# Designing a nanobody against a Streptomyces MarR family regulator

The target is a MarR family transcriptional regulator from an unclassified Streptomyces.

Target sequence: MNRITPRQWAILEALRDHLAECGVGLTVRELGERVGLASSSSASHRLHRLEAARLLTRSGREWTTVTLTGAAVKLLAHRPLVGSRRVV

Starting nanobody, numbered sequentially along the chain: QVQLVESGGGLAKPGGSLRLSCVATGTISYIIAMGWYRQAPGKDRELVAEILSDGRTKYADSVKGRFTISRDDAKNAVYLQMSDLKSEDTAVYYCNIIILRIVDGDVDIEQYWGQGTRVTVSS

Modelled complex:
């Protein structure tokens, strides 16, 4: 069972916001800093899991070429709030 | 809880056409992606074509211009129109779907595979 974790939600939100502001994705390092992850390998693993779930796609090799898929946009617009704290 | 039913495989001559169909049934909330993979004897399974819920498609280089993927969201179905078939297209073709499932307020991503349909292209 591949449940979307609070960190994966934070990553999706950070990418949505950065893409809207700047038109490009974050590097792995920038993403880790922005969402509070201790290592780039942890950020990279989460990005690959989101890509495998077809919530992210890339036009090139670099994560700066990422876009959110329509499914990811739909998820973020309708995010379930039951029992979860979004920021903490 | 989700079943995939594949059809449309069979025998074709080089230059011929086949249309594969796959229908998903069961408890389906939202299909994120639908696609076709194939595996020839002695080879690894490879992506043939994939279509996302936003309409984006991806094709293997070996099938571009010959194969077309489409989906029918009302029927939860995905299709692969195969044209200009070549002997290299001989394989077992597998339907694949990725779905979103909401369970008790949580969001799960689930992947399902069909059992495969055989396509043989020979003189």
């Amino acid at each position: 069972m591949n449940r979307i974790t609070p960190r994966q939600w934070a990553i999706l939100e950070a990418l949505r916001d950065h893409l809207a502001e700047c038109g490009v994705g974050l590097t792995v390092r920038e993403l880790g800093e922005r969402v509070g992850l201790a290592s780039s390998s942890s950020a990279s693993h989460r990005l690959h899991r989101l890509e495998a779930a077809r919530l992210l796609t890339r036009s090139g090799r670099e994560w700066t070429t990422v876009t959110l898929t329509g499914a990811a946009v739909k998820l973020l617009a309708h995010r379930p709030l039951v029992g979860s704290r979004r920021v903490v | 809880q989700v079943q995939l039913v594949e059809s449309g495989g069979g025998l074709a001559k080089p230059g011929g056409s086949l249309r594969l169909s796959c229908v998903a049934t069961g408890t389906i909330s939202y299909i994120i992606a639908m696609g076709w993979y194939r595996q020839a004897p002695g080879k690894d399974r490879e992506l043939v074509a994939e279509i996302l819920s936003d309409g984006r498609t991806k094709y293997a280089d070996s099938v571009k211009g010959r194969f077309t993927i489409s989906r029918d969201d009302a029927k939860n179905a995905v299709y692969l129109q195969m044209s200009d078939l070549k002997s290299e297209d001989t394989a077992v073709y597998y339907c694949n779907i990725i779905i979103l499932r909401i369970v008790d307020g949580d969001v799960d991503i689930e992947q399902y595979w069909g059992q495969g349909t055989r396509v043989t292209v020979s003189s």

All structures here are computer models, and the effects on binding are predicted from them rather than measured.

## 1. Arg56→Leu and Ile109→Lys

With Arg56→Leu in CDR2 and Ile109→Lys in CDR3, predicted binding strength shrinks sharply from that of the starting nanobody, which remains the reference. Originally, Arg56 hydrogen-bonds to target Thr67 and the Leu68 backbone, while Ile109 pairs backbones with target Asn2 and rests against Ile4 and Ala53. The variant cannot be placed reliably. A charge in that nonpolar patch may be costly, but neither replacement is tested alone.

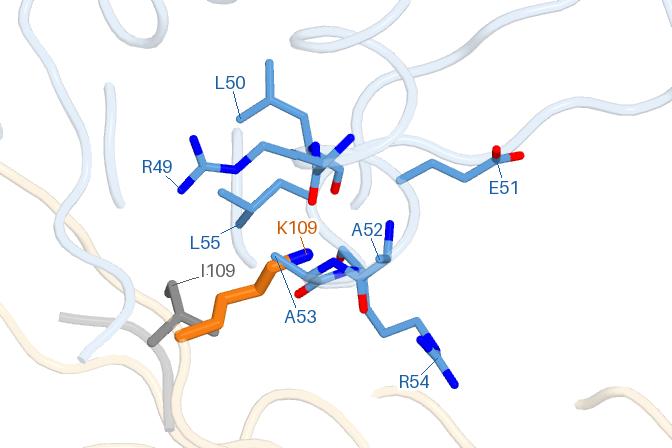
Ile109→Lys laid onto the reference pose near target Ala53, Arg54 and Leu55, with the old side chain gray, the new one orange and target residues blue. In every panel, a dashed line is a polar contact in that particular model; the text follows the consensus of the predictions, so the two can differ.

## 2. Asp54→Leu, Gly105→Ile and Asp106→Lys

Built into the reference, Asp54→Leu in CDR2 with Gly105→Ile and Asp106→Lys in CDR3 is predicted to loosen binding greatly. Asp54 hydrogen-bonds to the backbone of target Gly70, Asp106 forms a salt bridge with target Arg3, and Gly105 has no stable partner. No dependable complex emerges, though leucine's side chain cannot make that hydrogen bond and lysine could repel Arg3. None is kept.

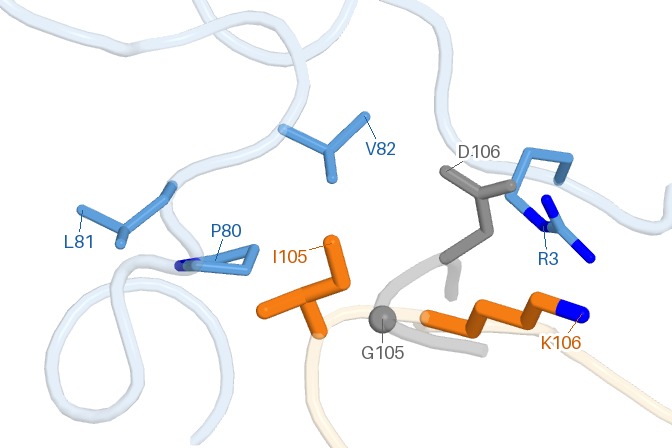
Asp106→Lys and Gly105→Ile with target Arg3, Pro80, Leu81 and Val82.

## 3. Asp54→Gln and Asp108→Met

The Asp54→Gln and Asp108→Met variant underperforms the reference in modelled binding and is set aside. Gln54 still touches target Gly70 but loses the hydrogen bond, and nearby binder Arg56 loses its own. In CDR3, Met108 lies along target Met1, Asn2 and Arg3 without the aspartate's salt bridge to Arg3. Packing seems a poor substitute for these polar interactions taken together.

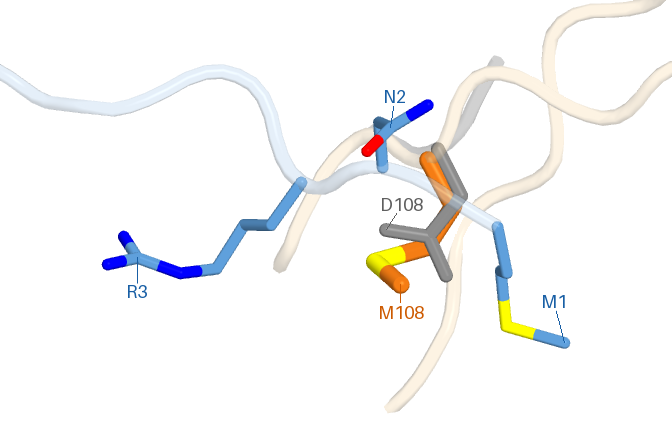
Asp108→Met with target Met1, Asn2 and Arg3.

## 4. Ser29→Asp

The Ser29→Asp variant is expected to bind more avidly than the reference. Neither serine nor aspartate at this CDR1 position makes lasting contact with the target, so the contacts do not explain the gain. This design becomes the reference.

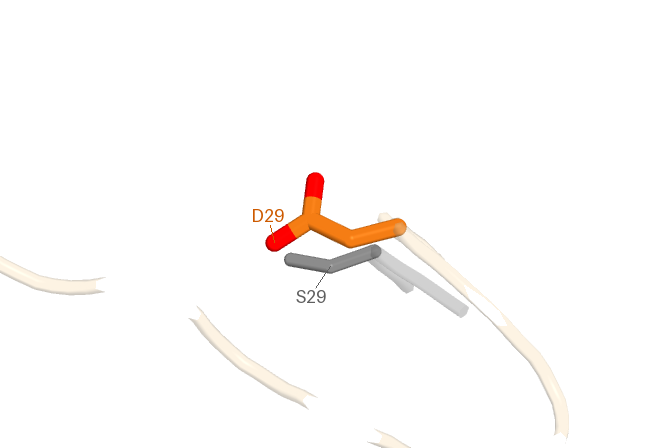
Ser29→Asp, with no target residue near enough to draw.

## 5. Tyr30→Asn, Asp54→Ser and Asp106→Glu

The sequence containing Tyr30→Asn, Asp54→Ser and Asp106→Glu is predicted to bind far more loosely and is dropped. In the reference, Tyr30 of CDR1 lies against target Ala71 and Lys74, Asp54 bonds to target Gly70, and Asp106 pairs with target Arg3. The new arrangement is uncertain, but removing both the ring and the Asp54 carboxylate may undermine the hold on the helix that begins at Gly70.

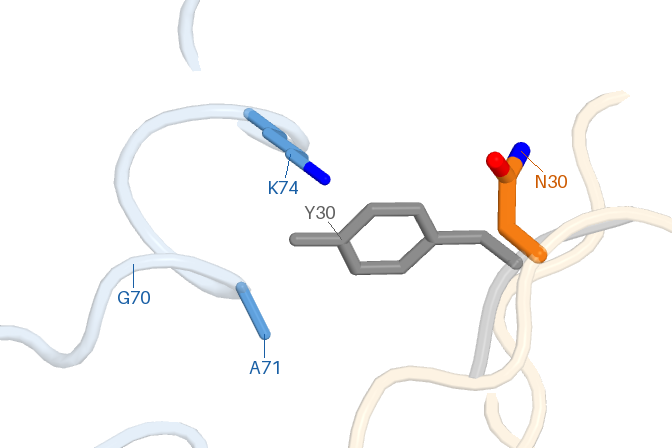
Tyr30→Asn with target Gly70, Ala71 and Lys74.

## 6. Ile99→Val

With Ile99→Val, computed binding strength persists at about the reference level. This CDR3 side chain becomes a carbon smaller and engages the target in neither form, which fits the neutral result. The reference keeps isoleucine.

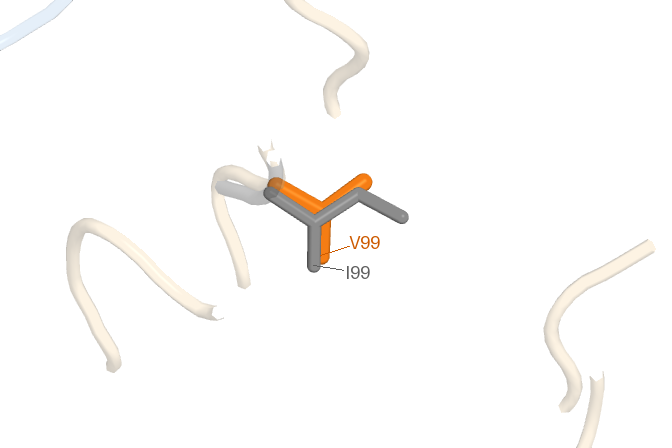
Ile99→Val, with no target residue within drawing range.

## 7. Ile32→Trp, Arg56→Tyr and Asp108→Thr

Introducing Ile32→Trp, Arg56→Tyr and Asp108→Thr loosens predicted binding severely, so the reference stands. Ile32 of CDR1 fits against target Arg54 and Ala71, where tryptophan may be too bulky. The other replacements remove the side chain that bonds to target Thr67 and Leu68 and a charge that pairs with target Arg3. Without a trustworthy model of the complex, the cause stays open.

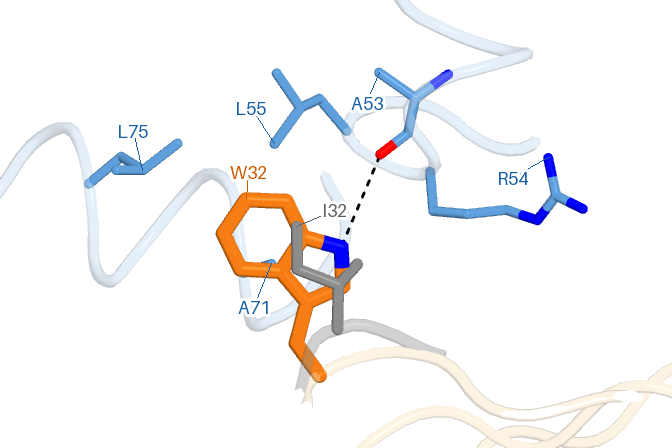
Ile32→Trp with target Ala53, Arg54, Leu55, Ala71 and Leu75.

## 8. Tyr30→Arg and Leu100→Thr

Modelled binding of the Tyr30→Arg and Leu100→Thr variant falls far short of the reference, and both are discarded. The original residues cover one target helix, Tyr30 at Ala71 and Lys74, and Leu100 of CDR3 at Leu75. The new contacts cannot be read with confidence. Plausibly, arginine is unwelcome beside the positive Lys74, and threonine offers Leu75 too little nonpolar surface.

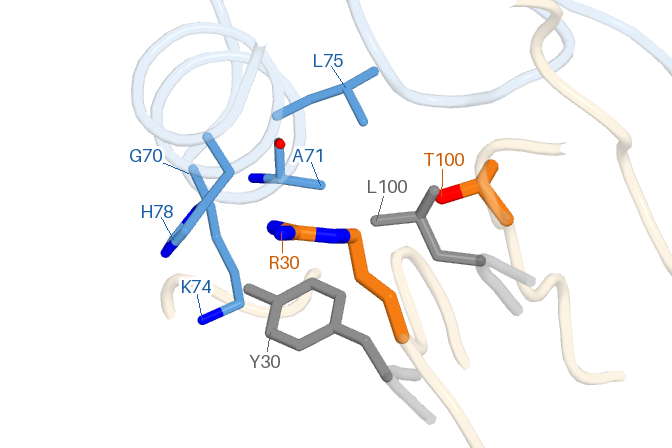
Tyr30→Arg and Leu100→Thr laid onto the reference pose, with target Ala71, Lys74 and Leu75.

## 9. Leu52→Arg and Ser53→Ala

The CDR2 variant with Leu52→Arg and Ser53→Ala is expected to bind much less avidly and is not retained. Leu52 sits against target Arg54 and Thr69, while Ser53 only grazes target Gly70 and Ala71. A positive charge next to Arg54 is a likely problem, although the variant has no convincing placement and the replacements are not separated.

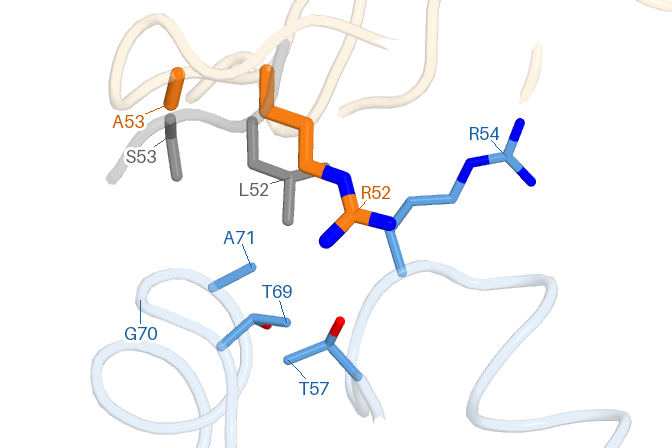
Leu52→Arg and Ser53→Ala with target Arg54, Thr69, Gly70 and Ala71.

## 10. Arg56→Ser, Ile102→Thr and Asp106→Glu

The sequence containing Arg56→Ser, Ile102→Thr and Asp106→Glu is predicted to bind with roughly unchanged tightness. Ser56 gives up the hydrogen bonds to target Thr67 and Leu68, and Glu106 stays against target Arg3 without the salt bridge. Position 102 in CDR3 has no regular partner before or after. The lost bonds appear dispensable in this combination. The reference is unchanged.

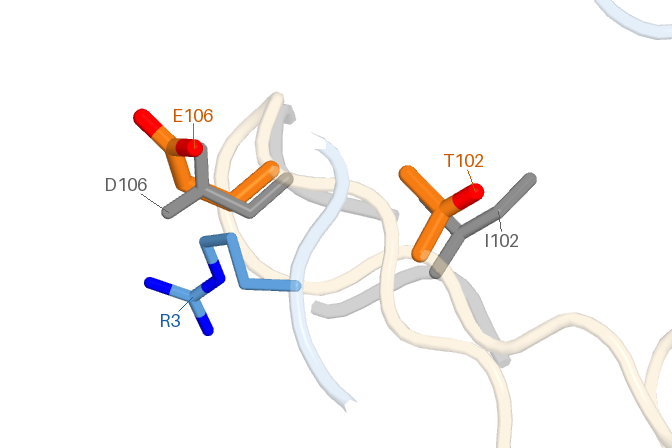
Asp106→Glu and Ile102→Thr with target Arg3.

## 11. Ile99→Val, Ile102→Arg and Asp106→Glu

With Ile99→Val, Ile102→Arg and Asp106→Glu, predicted binding strength grows, and all three enter the reference. Val99 stays off the interface, while Arg102 now brushes target Leu75 and His78. Glu106 touches target Arg3 but loses the salt bridge, and binder Asp108 no longer meets target Asn2. Only Arg102 is new relative to designs 6 and 10, but it is not isolated, and such faint contacts do not explain the gain.

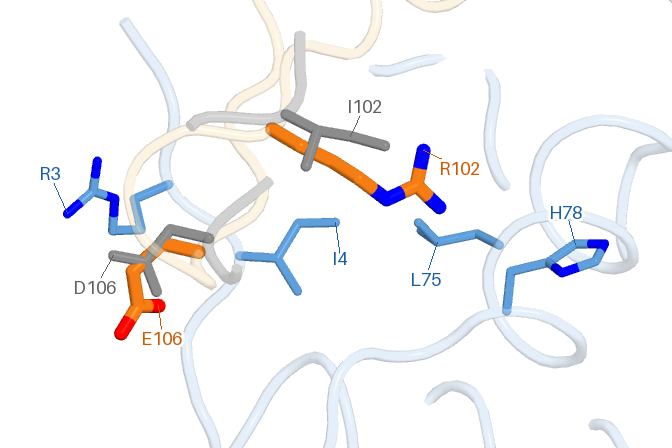
Asp106→Glu and Ile102→Arg with target Arg3, Ile4, Leu75 and His78.

## 12. Arg102→Val and Gly105→Lys

Placed in the reference, Arg102→Val and Gly105→Lys roughly preserve computed binding. Val102 loses the light touch on target Leu75 and His78, and Lys105 skims target Pro80 much as glycine does. Both positions seem peripheral, and arginine does not look essential at 102. Neither replacement is adopted.

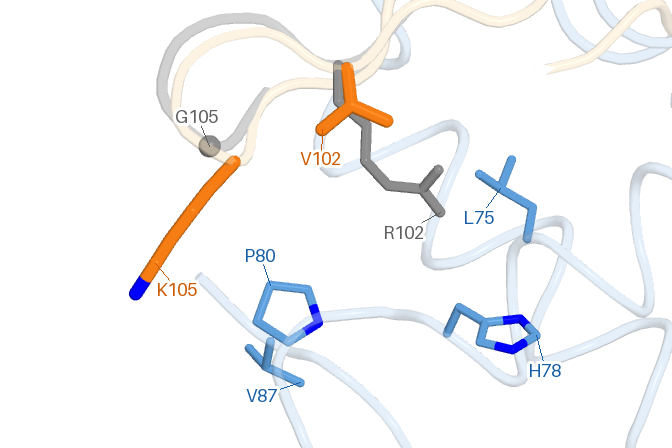
Arg102→Val and Gly105→Lys with target Leu75, His78, Pro80 and Val87.

## 13. Ile32→Val, Ala33→Leu and Glu50→Gln

The Ile32→Val, Ala33→Leu and Glu50→Gln variant trails the reference by a wide margin in predicted binding and is rejected. All three original residues contact target Arg54, and Glu50 of CDR2 forms a salt bridge with it. No reliable geometry is available for the variant, but glutamine removes the countercharge, leucine may crowd the arginine, and valine may cover it less well.

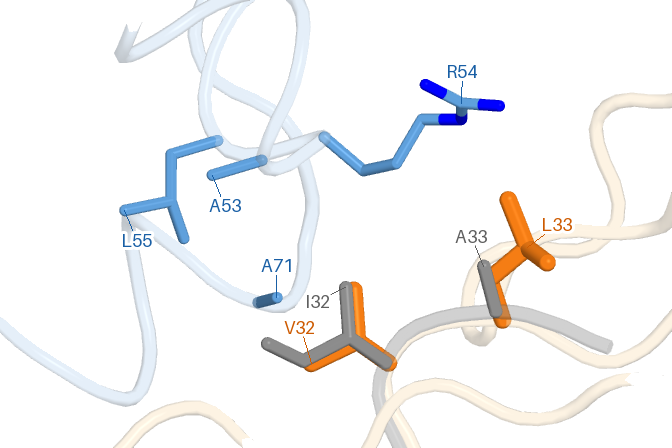
Ile32→Val and Ala33→Leu with target Ala53, Arg54, Leu55 and Ala71.

## 14. Ile32→Phe and Gly105→Ser

The Ile32→Phe and Gly105→Ser variant is expected to bind far less avidly, and its position on the target is unresolved. Gly105 only skirts target Pro80 and tolerates lysine in design 12, so suspicion falls on Phe32. As in design 7, an aromatic ring may not fit where isoleucine meets target Arg54 and Ala71. The reference stays.

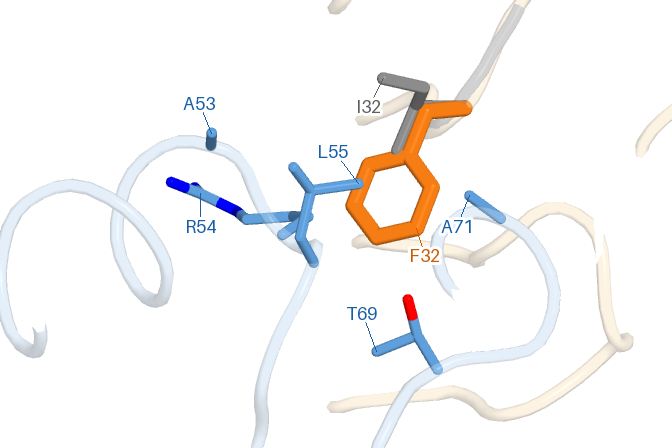
Ile32→Phe laid onto the reference pose, with target Arg54, Leu55, Thr69 and Ala71.

## 15. Arg101→Asn and Glu110→Asn

The sequence containing Arg101→Asn and Glu110→Asn is predicted to bind more tightly and becomes the reference. Neither original CDR3 residue holds a contact with the target, nor does Asn101. Asn110, however, rests on target Met1 and hydrogen-bonds to the backbone of Met1 and Asn2, while binder Ile109 gains contact with target Leu55. An amide can both donate and accept hydrogen bonds, which may suit this stretch of backbone, though Asn101 could contribute indirectly.

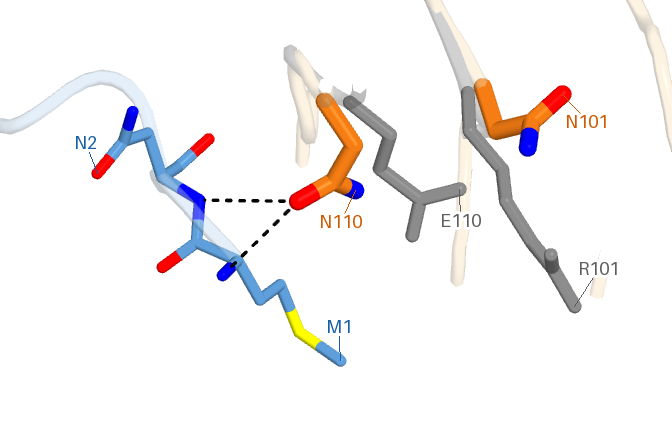
Glu110→Asn and Arg101→Asn with target Met1 and Asn2.

## 16. Tyr30→Phe and Arg102→Thr

With Tyr30→Phe and Arg102→Thr, modelled binding strength holds about level, and the reference is retained. Phe30 keeps tyrosine's contacts with target Ala71 and Lys74, suggesting that the ring matters more than the hydroxyl. Thr102 trades glancing contacts with target Leu75, His78 and Pro80 for firmer packing against Pro80, which binder Val107 now also reaches, without evident benefit.

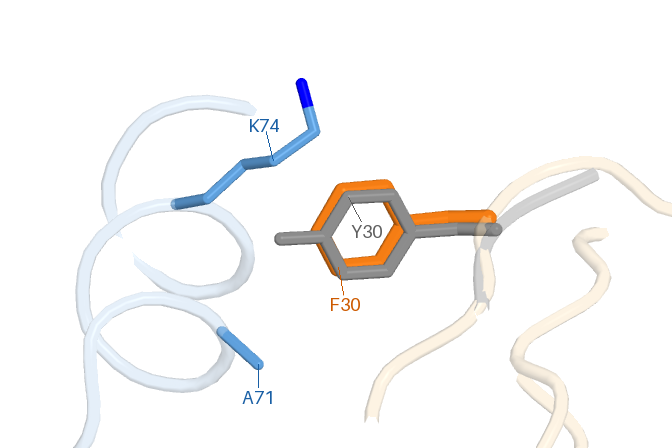
Tyr30→Phe with target Ala71 and Lys74.

## 17. Ala33→Gly and Ser53→Asn

Added to the reference, Ala33→Gly and Ser53→Asn loosen predicted binding and are not kept. Glycine lacks the methyl group that touches target Arg54, while Asn53 only brushes target Gly70 and Ala71, where serine brushes Ala71. The lost packing, perhaps with added backbone flexibility, is a plausible cause, but Asn53 is not ruled out.

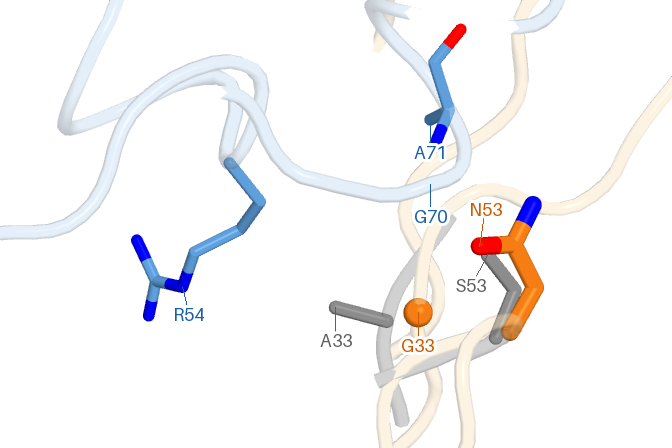
Ser53→Asn and Ala33→Gly with target Arg54, Gly70 and Ala71.

## The final design and what the target wants

Design 15 is the best overall, with a confidently modelled interface and far better predicted binding than the start. It carries Ser29→Asp, Ile99→Val, Arg101→Asn, Ile102→Arg, Asp106→Glu and Glu110→Asn.

Final sequence: QVQLVESGGGLAKPGGSLRLSCVATGTIDYIIAMGWYRQAPGKDRELVAEILSDGRTKYADSVKGRFTISRDDAKNAVYLQMSDLKSEDTAVYYCNIIVLNRVDGEVDINQYWGQGTRVTVSS

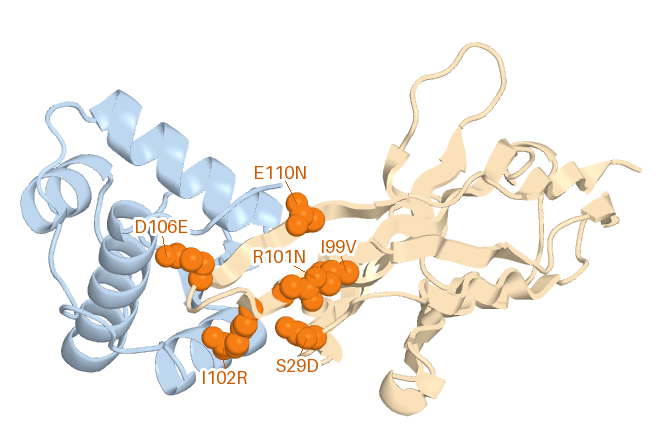
The final complex, with the target pale blue, the binder pale orange and side chains that differ from the start as orange spheres.

The predictions favor a close-fitting pocket around target Arg54. Binder Glu50 supplies the negative charge, framework Tyr37 a hydrogen bond, and Ile32, Ala33, Leu52 and Ile98 the aliphatic walls. Along the target helix from Gly70 to Leu75, they favor aspartate at binder position 54, an aromatic ring at 30 and a nonpolar side chain at 100.

At the target's N-terminus, the favored CDR3 pairs backbones through hydrophobic Val107 and Ile109, keeps Asp108 for the salt bridge to target Arg3, and adds a neutral amide at 110. Binder positions 99 and 102 allow some variation, and 106 accepts either acidic residue.

Most replacements come in groups, so the cautions are inferences. The predictions argue against aromatic bulk at binder position 32, a change of size at 33, loss of the ring at 30, loss of the acids at 50, 54 or 108, and positive charge at 30, 52, 106 or 109.